# Shaping a minibinder around an aromatic patch

Let's begin with a phenylalanine. It sits right after another in a helix of our target, a DUF3299 domain-containing protein from Aureicoccus marinus, and side chains from two helices of our 94-residue minibinder gather around its ring.

Here is the target: MEGQKISITGYFLVLDARRSRFLLSKNPFASCFFCGNGGPETVMDLKFTKSYNFEVDDVITVEGVLRLNESDPAYSYFILEKAVAYPFE

And here is the starting binder: SPLPRARLRNFYRDMLIIDLQYSFKKFRKAKSRRGRRAIAERAARIILEQYARGRVGRREVREAIRNAHDQIREVDRRAADEFIREVREIIRAN

Structure prediction before any mutation:
Amino acid sequence: MEGQKISITGYFLVLDARRSRFLLSKNPFASCFFCGNGGPETVMDLKFTKSYNFEVDDVITVEGVLRLNESDPAYSYFILEKAVAYPFE
Amino acid sequence: SPLPRARLRNFYRDMLIIDLQYSFKKFRKAKSRRGRRAIAERAARIILEQYARGRVGRREVREAIRNAHDQIREVDRRAADEFIREVREIIRAN
């Protein structure tokens, strides 16, 4: 799966907009993240190719190249590179 | 999953950052002192639970507590004092 162009739908999260740190989550943040369903495998970092104006928990579809990040602990294990977002209907 | 210990700690630190961002949007909009207190008490519990579970270390806890305290104090100084007392009570009870 690494290196493949994939399309995935999830909940948009903002970690740090100034540093362009955006995430896609399997679960909405409004559900209690610390109550048992939130592990590292449920989020990915999004490296967008352009600016977007999404808000937290917006449902978006993102297409990009999947990378498995084994070396940089500052980022999620799953990274979606060259990410392009499309409106979710 | 073969995640390094540092990555897992950074994940939980990052989730605390996001949780506090959302909690304090609600805190600034809360209309009652009881509502503000409930939000602040939850923030204290969540931060210290992640420490008790070994998910984050002392540095991450101190930074999260400082961040939360600063945001509460900007809105409601009494609530900020209550937040610090709640943090101390949770620590003492452990």
């Amino acid at each position: 799966m690494e290196g493949q162009k994939i399309s995935i739908t999830g909940y948009f999260l903002v970690l740090d907009a100034r540093r362009s740190r955006f995430l896609l989550s399997k679960n909405p943040f409004a559900s209690c993240f610390f109550c048992g369903n939130g592990g590292p495998e449920t989020v990915m970092d999004l490296k967008f190719t352009k600016s977007y104006n999404f808000e937290v928990d917006d449902v978006i579809t993102v297409e990009g190249v999947l990378r498995l990040n084994e070396s940089d602990p500052a980022y999620s294990y799953f990274i979606l590179e060259k990410a392009v977002a499309y409106p979710f209907e | 999953s073969p995640l390094p210990r540092a990555r897992l700690r950074n994940f939980y630190r990052d989730m605390l950052i996001i949780d506090l961002q959302y909690s304090f949007k609600k805190f600034r909009k809360a209309k009652s002192r009881r509502g503000r207190r409930a939000i602040a008490e939850r923030a204290a519990r969540i931060i210290l639970e992640q420490y008790a579970r070994g998910r984050v270390g002392r540095r991450e806890v101190r930074e999260a507590i400082r961040n939360a305290h600063d945001q509460i104090r900007e809105v409601d100084r009494r609530a900020a004092d209550e937040f610090i007392r709640e943090v101390r009570e949770i620590i003492r009870a452990n």

That ring is the target's Phe34. The binder's first helix runs past it, reaching from the target's Pro40 and Pro73 at one end to Leu15 and Phe29 at the other. All the structures we'll discuss are predicted, and their effects on binding are judged by computation, without measurement. Each round makes substitutions in the template, the best design so far, and only an improvement replaces it.

## Round 1: E86M

The E86M variant looks like neither a better nor a worse binder than the template in the prediction. Position 86 lies in the binder's fourth helix, where neither glutamate nor methionine keeps steady contact with the target, so the interface probably has little use for the change.

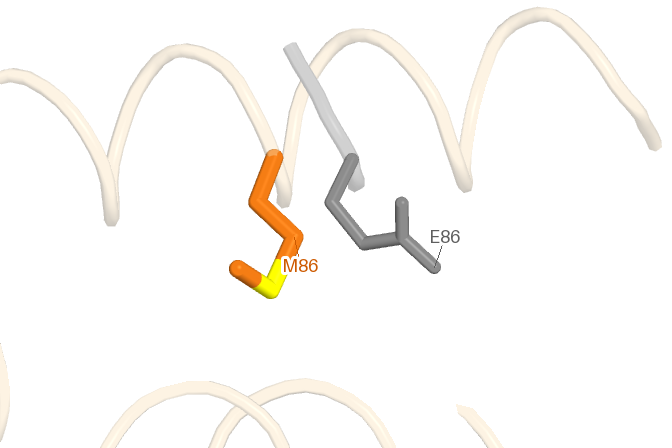
E86M, with no target residue near enough to draw; close-ups show the old side chain in gray, the new one in orange and target residues in blue. The close-ups each come from a single predicted structure, whose polar contacts are dashed; the text counts only contacts that most of the models share.

## Round 2: L8F

The predicted outcome of L8F is a large loss. Leucine and phenylalanine at this first-helix position both rest against the target's Pro40. Nearby, though, the binder's Arg7 loses Pro73 and its Phe11 loses Gly38. The ring may be too bulky, but those same contacts disappear in harmless variants too, so the explanation is incomplete.

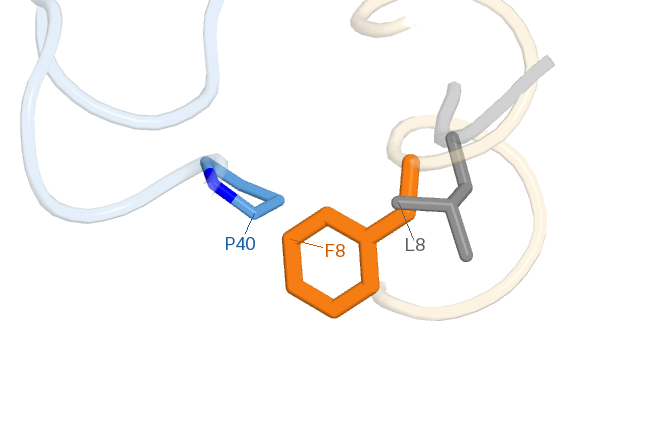
L8F beside the target's Pro40.

## Round 3: M15F, L16I, Q50L

This variant is predicted to bind about as tightly as the template. All three original side chains touch the target's Phe34. Now the binder's Phe15 meets Phe29 and Phe33 instead, its Ile16 has no steady partner, and its Leu50, in the second helix, only grazes Phe34. New contacts, including hydrogen bonds to the target's Leu15 backbone, may compensate. We keep the template.

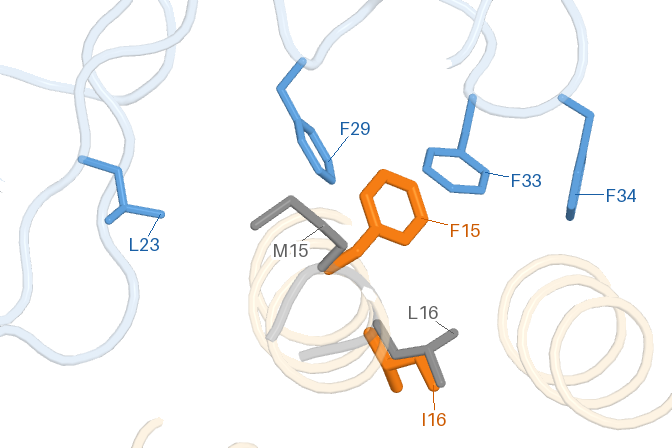
M15F and L16I with the target's Leu23, Phe29, Phe33 and Phe34.

## Round 4: R7F, D14Q, Y22R

Set against the template, this variant is a weaker binder in the model. Along the first helix, Phe7 lies against the target's Asn69, Asp72 and Pro73, but gives up arginine's hydrogen bond to the Asn69 backbone and its contact with Tyr77. The binder's Gln14 adds a hydrogen bond to the target's Ala74 backbone, and its Arg22 trades Val56 for Phe29 and a salt bridge with Asp57. Those new polar contacts don't secure a gain, and we can't single out a culprit.

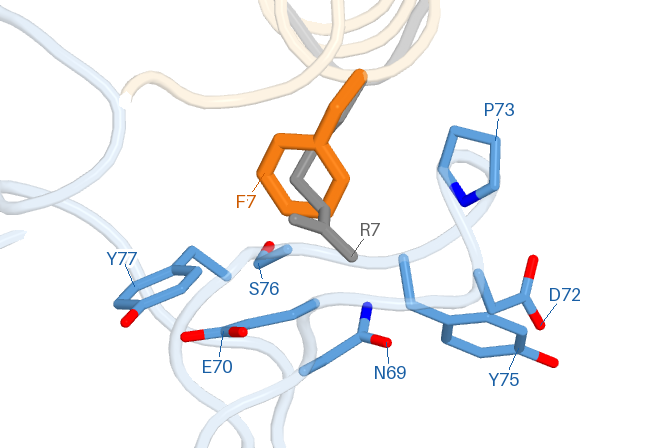
R7F with target residues including Asn69, Asp72, Pro73 and Tyr77.

## Round 5: F11M

F11M decreases the binder's predicted affinity. Its Phe11, in the first helix, nestles among the target's Phe33, Gly38, Gly39, Pro40 and Val43. Methionine keeps only Pro40 from that group and turns toward Ser76, Tyr77 and Phe78. The binder shifts, losing its hydrogen bonds to the target's Asn69 and Pro73. I read this as a flat, rigid ring holding the helix in place in a way a flexible chain cannot.

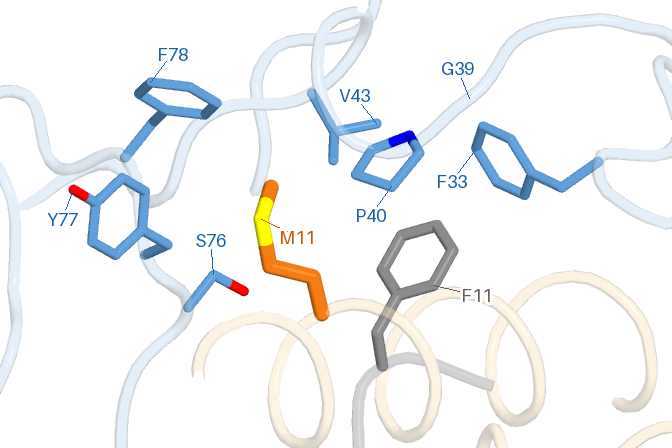
F11M with target residues including Phe33, Pro40, Val43, Tyr77 and Phe78.

## Round 6: L8F, N10K, F11V

With these three substitutions, binding is expected to weaken sharply. The prediction cannot place the binder reliably, so we have no new contacts to read. We have altered both binder residues in this helix that touch the target's Pro40 and have already proved sensitive, along with Asn10, which hydrogen-bonds to the target's Pro73 backbone. The lysine's own effect remains unknown.

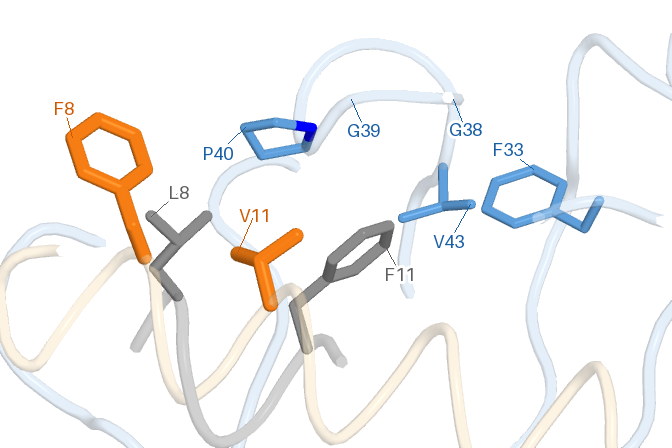
F11V and L8F with the target's Phe33, Gly38, Gly39, Pro40 and Val43.

## Round 7: Y12W

In the model, Y12W looks about as good a binder as the template. Tyrosine at this first-helix position just brushes the target's Gly38, whereas tryptophan reaches Phe33 and Phe34. The extra aromatic contact brings no evident benefit, so tyrosine stays.

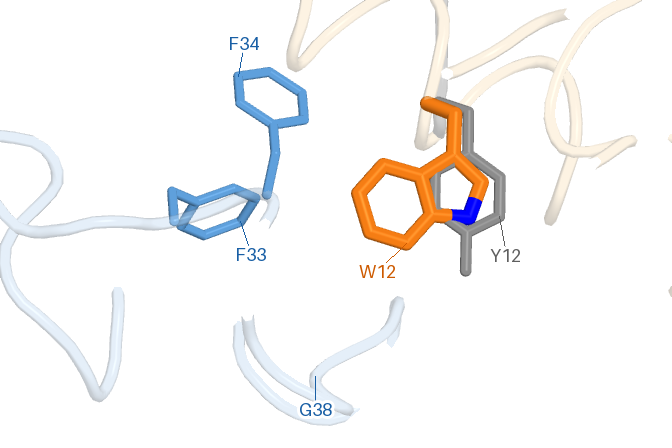
Y12W with the target's Phe33, Phe34 and Gly38.

## Round 8: D14I

For engagement of the target, D14I brings a large predicted loss. Aspartate and isoleucine both touch the target's Leu15, but farther back along the helix, the binder's Arg7 loses its hydrogen bond to Asn69 and its contact with Pro73. With the target's Arg21 and Ser76 nearby, this spot may suit a short acidic side chain better than a branched, greasy one.

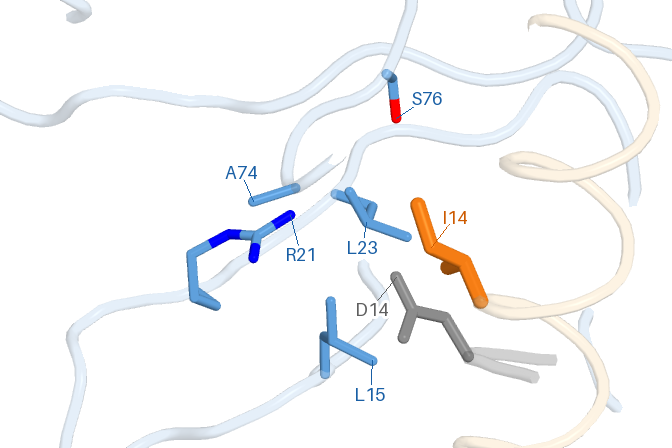
D14I with the target's Leu15, Arg21, Leu23, Ala74 and Ser76.

## Round 9: L3F

The L3F variant is predicted to bind more tightly than the template. In the binder's opening loop, phenylalanine keeps leucine's contacts with the target's Pro40 and Tyr77 and extends to Glu41. The binder's Arg7 also gains a hydrogen bond to the target's Tyr75 backbone. The broader side chain plausibly seats this end more snugly, and this becomes our template.

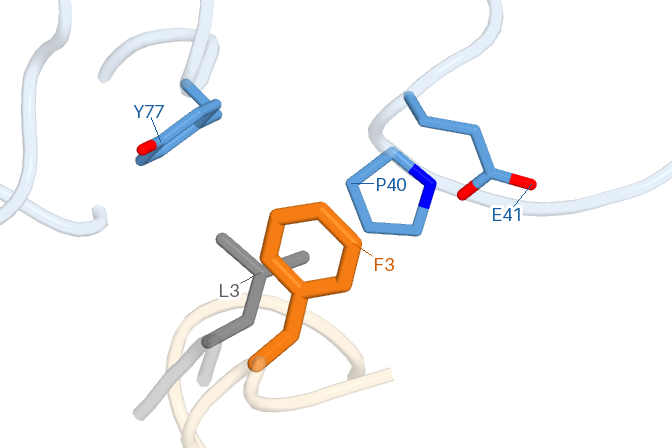
L3F with the target's Pro40, Glu41 and Tyr77.

## Round 10: F3L, R7W, D19L

Compared with that template, this variant is computed to be a stronger binder. Position 3 returns to leucine and lets go of the target's Glu41. The binder's Trp7 gives up arginine's backbone hydrogen bonds and spreads along the target's loop from Asn69 to Pro73, still touching Tyr77. Its Leu19 meets the target's Phe29 and Phe34, just as aspartate did.

A broad ring can cover a loop, and leucine avoids the cost of holding a charge against aromatic rings. Either could explain the gain, and we can't separate them. All three substitutions carry forward.

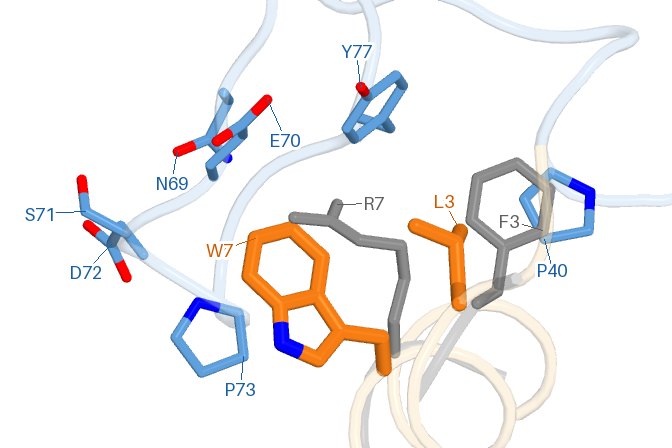
R7W and F3L with the target's Pro40, Tyr77 and the loop from Asn69 to Pro73.

## Round 11: F11I, D14E, D70E

Together, these changes greatly decrease predicted affinity. The binder's Glu14 forms a salt bridge with the target's Arg21, and its Glu70, in the third helix, forms one with Arg18. But its Ile11 holds only Pro40, losing the target's Gly39 and Val43. The missing ring is a reasonable suspect after round 5, though it isn't isolated here.

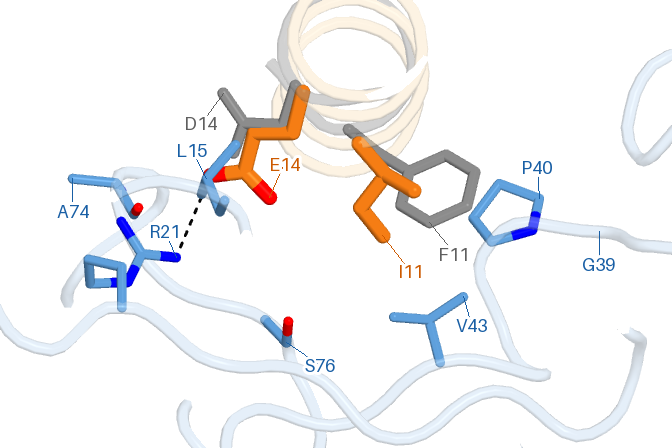
F11I and D14E with target residues including Leu15, Arg21, Gly39, Pro40 and Val43.

## Round 12: W7T, F11M, Q71K

When these are applied, the modelled binding weakens greatly. The binder's Thr7 only skims the target's Pro73 and Tyr75, leaving most of the loop uncovered, and its Met11 loses Gly39 and Val43. In the third helix, Lys71 swaps a hydrogen bond to the target's Leu15 backbone for a salt bridge with Asp16. That ion pair seems a poor exchange for two aromatic rings.

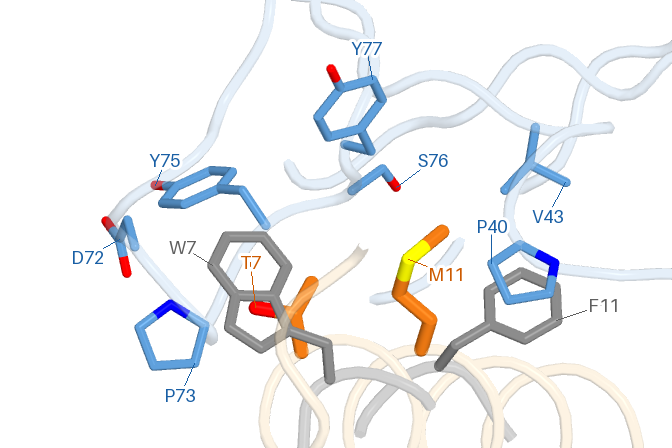
W7T and F11M with target residues including Pro40, Val43, Pro73, Tyr75 and Tyr77.

## Round 13: N10Y, L19S, Q21N

This variant looks like a much worse binder in the prediction. The binder's Tyr10 touches the target's Pro73 without asparagine's hydrogen bond, and its Ser19 keeps Phe29 but loses Phe34. Its Asn21, one carbon shorter than glutamine, no longer hydrogen-bonds to the target's Val14 and Leu15 backbone. Each change gives something up, so the cost may be shared.

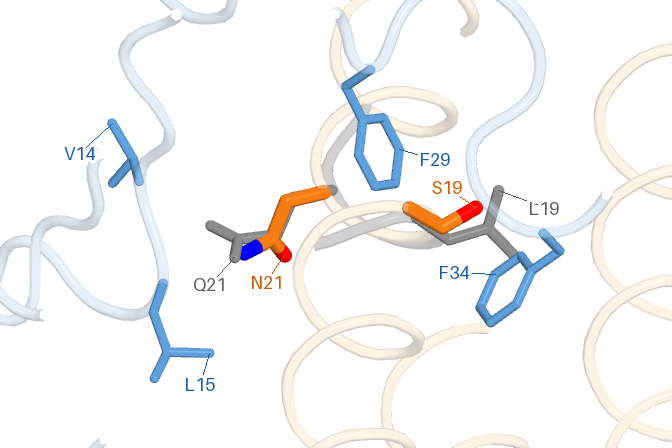
L19S and Q21N with the target's Val14, Leu15, Phe29 and Phe34.

## Round 14: F11Y, D14E, I18F

The computed outcome here is a large loss. The binder's Tyr11 keeps phenylalanine's partners and hydrogen-bonds to the target's Gly38 and Gly39 backbone, while its Glu14 leaves Leu15 for a salt bridge with Arg21. Its Phe18 touches the same target residues as isoleucine: Leu13, Val14, Leu15 and Phe29.

Meanwhile, the binder's Tyr12 and Gln21 lose their hydrogen bonds to the target's backbone. Perhaps the added bulk nudges the helix out of place, but we can't say which substitution is responsible.

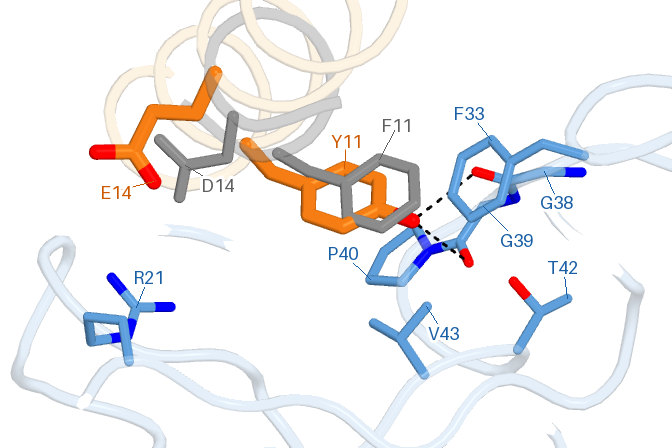
F11Y and D14E with target residues including Arg21, Gly38, Gly39, Pro40 and Val43.

## Round 15: D70M

D70M is predicted to bind about as tightly as the template. In the binder's third helix, aspartate hardly reaches the target's Arg18, and methionine has no lasting contact. The binder's Glu74 also stops resting against Arg18, suggesting that this edge has some slack. The template stands.

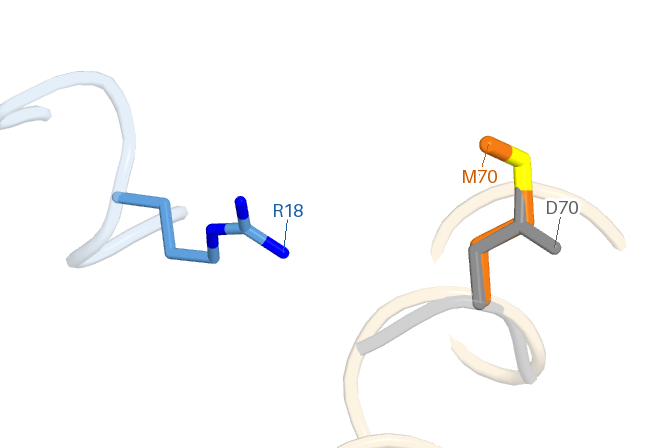
D70M near the target's Arg18.

## Round 16: L3F, F11L, D70N

Against the template, this variant is a weaker binder by prediction. The binder's Leu11 retains only the target's Pro40, and neither its Phe3 nor its Asn70 makes steady contact. Losing the ring at position 11 is again a plausible cause. Notice, too, that the contacts L3F made in round 9 don't survive in this setting.

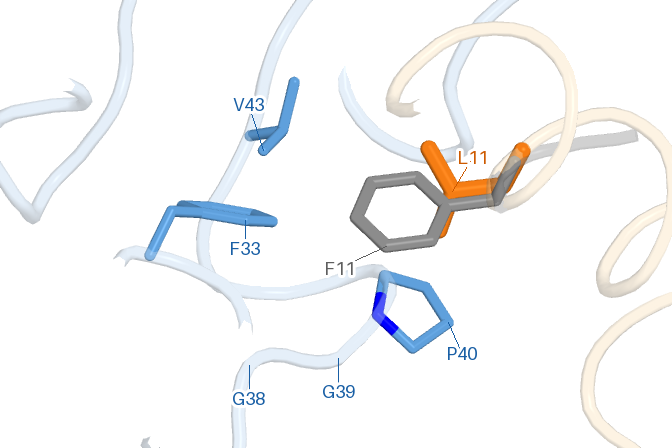
F11L with the target's Phe33, Gly38, Gly39, Pro40 and Val43.

## Round 17: L3F, M15F, Q71F

These changes sharply reduce the expected affinity. The binder's Phe3 reaches the target's Glu41, and its Phe15 adds Leu13, Phe29 and Val43 to methionine's partners. Its Phe71 moves to the target's Ala17 and Arg18, sacrificing the hydrogen bond to Leu15, and its Leu19 loses Phe34. Crowding or the lost bond could be at fault, although M15F is tolerated in round 3's combination. Touching more of the target clearly guarantees nothing.

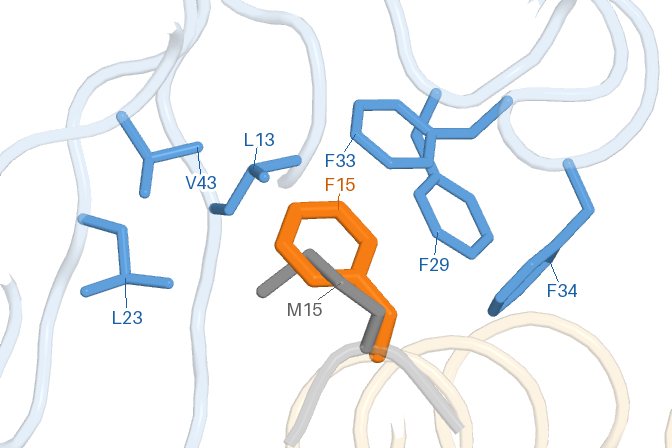
M15F with the target's Leu13, Leu23, Phe29, Phe33, Phe34 and Val43.

## Round 18: L16W

With L16W, binding should weaken markedly, according to the model. Leucine and tryptophan both lean from the first helix onto the target's Phe34, so the contacts don't explain the loss. Since isoleucine is tolerated here in round 3, I suspect tryptophan is simply too large.

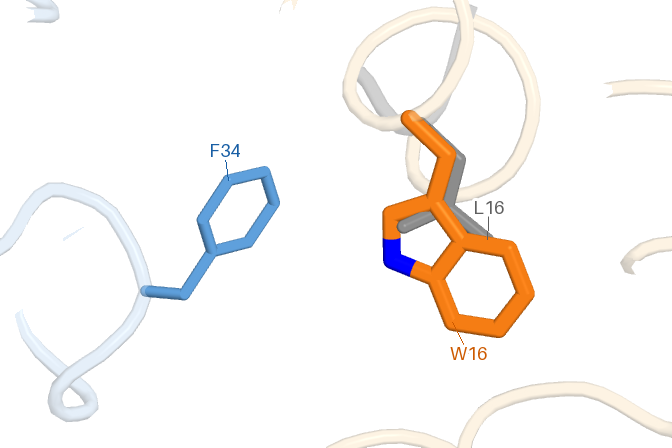
L16W beside the target's Phe34.

## What this target wants

The best design comes from round 10 and differs from the start only by R7W and D19L. Its modelled interface is confident, and it is predicted to bind far better than the starting binder.

Here is its sequence: SPLPRAWLRNFYRDMLIILLQYSFKKFRKAKSRRGRRAIAERAARIILEQYARGRVGRREVREAIRNAHDQIREVDRRAADEFIREVREIIRAN

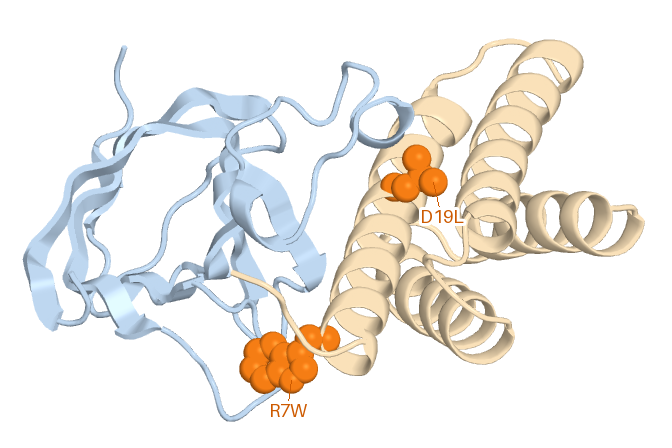
The whole final complex, with the target in pale blue, the binder in pale orange and the side chains that differ from the start as orange spheres.

The predictions favor an interface carried by the binder's first helix. Keep phenylalanine at position 11 against the target's Gly39, Pro40 and Val43; every variant that replaces it fares worse, though only methionine is tried alone. Tryptophan at 7, over the target's Asn69 to Pro73 loop, and leucine at 19, against Phe29 and Phe34, are favored as a pair. Position 3 takes a hydrophobic side chain, with phenylalanine's advantage seen only in the earlier background.

They also favor modest aliphatic side chains at binder positions 8 and 16, beside the target's Pro40 and Phe34, and aspartate at 14. The best design retains Met15 and Ile18 on the hydrophobic patch, with Asn10, Gln21 and Gln71 hydrogen-bonding to the target's backbone, though none of these is tested alone. Binder positions 12, 70 and 86 appear more forgiving.

What the predictions discourage is a bulky ring at 8 or 16, a branched hydrophobe at 14, and giving up the ring at 11 in the hope that salt bridges elsewhere will make up for it.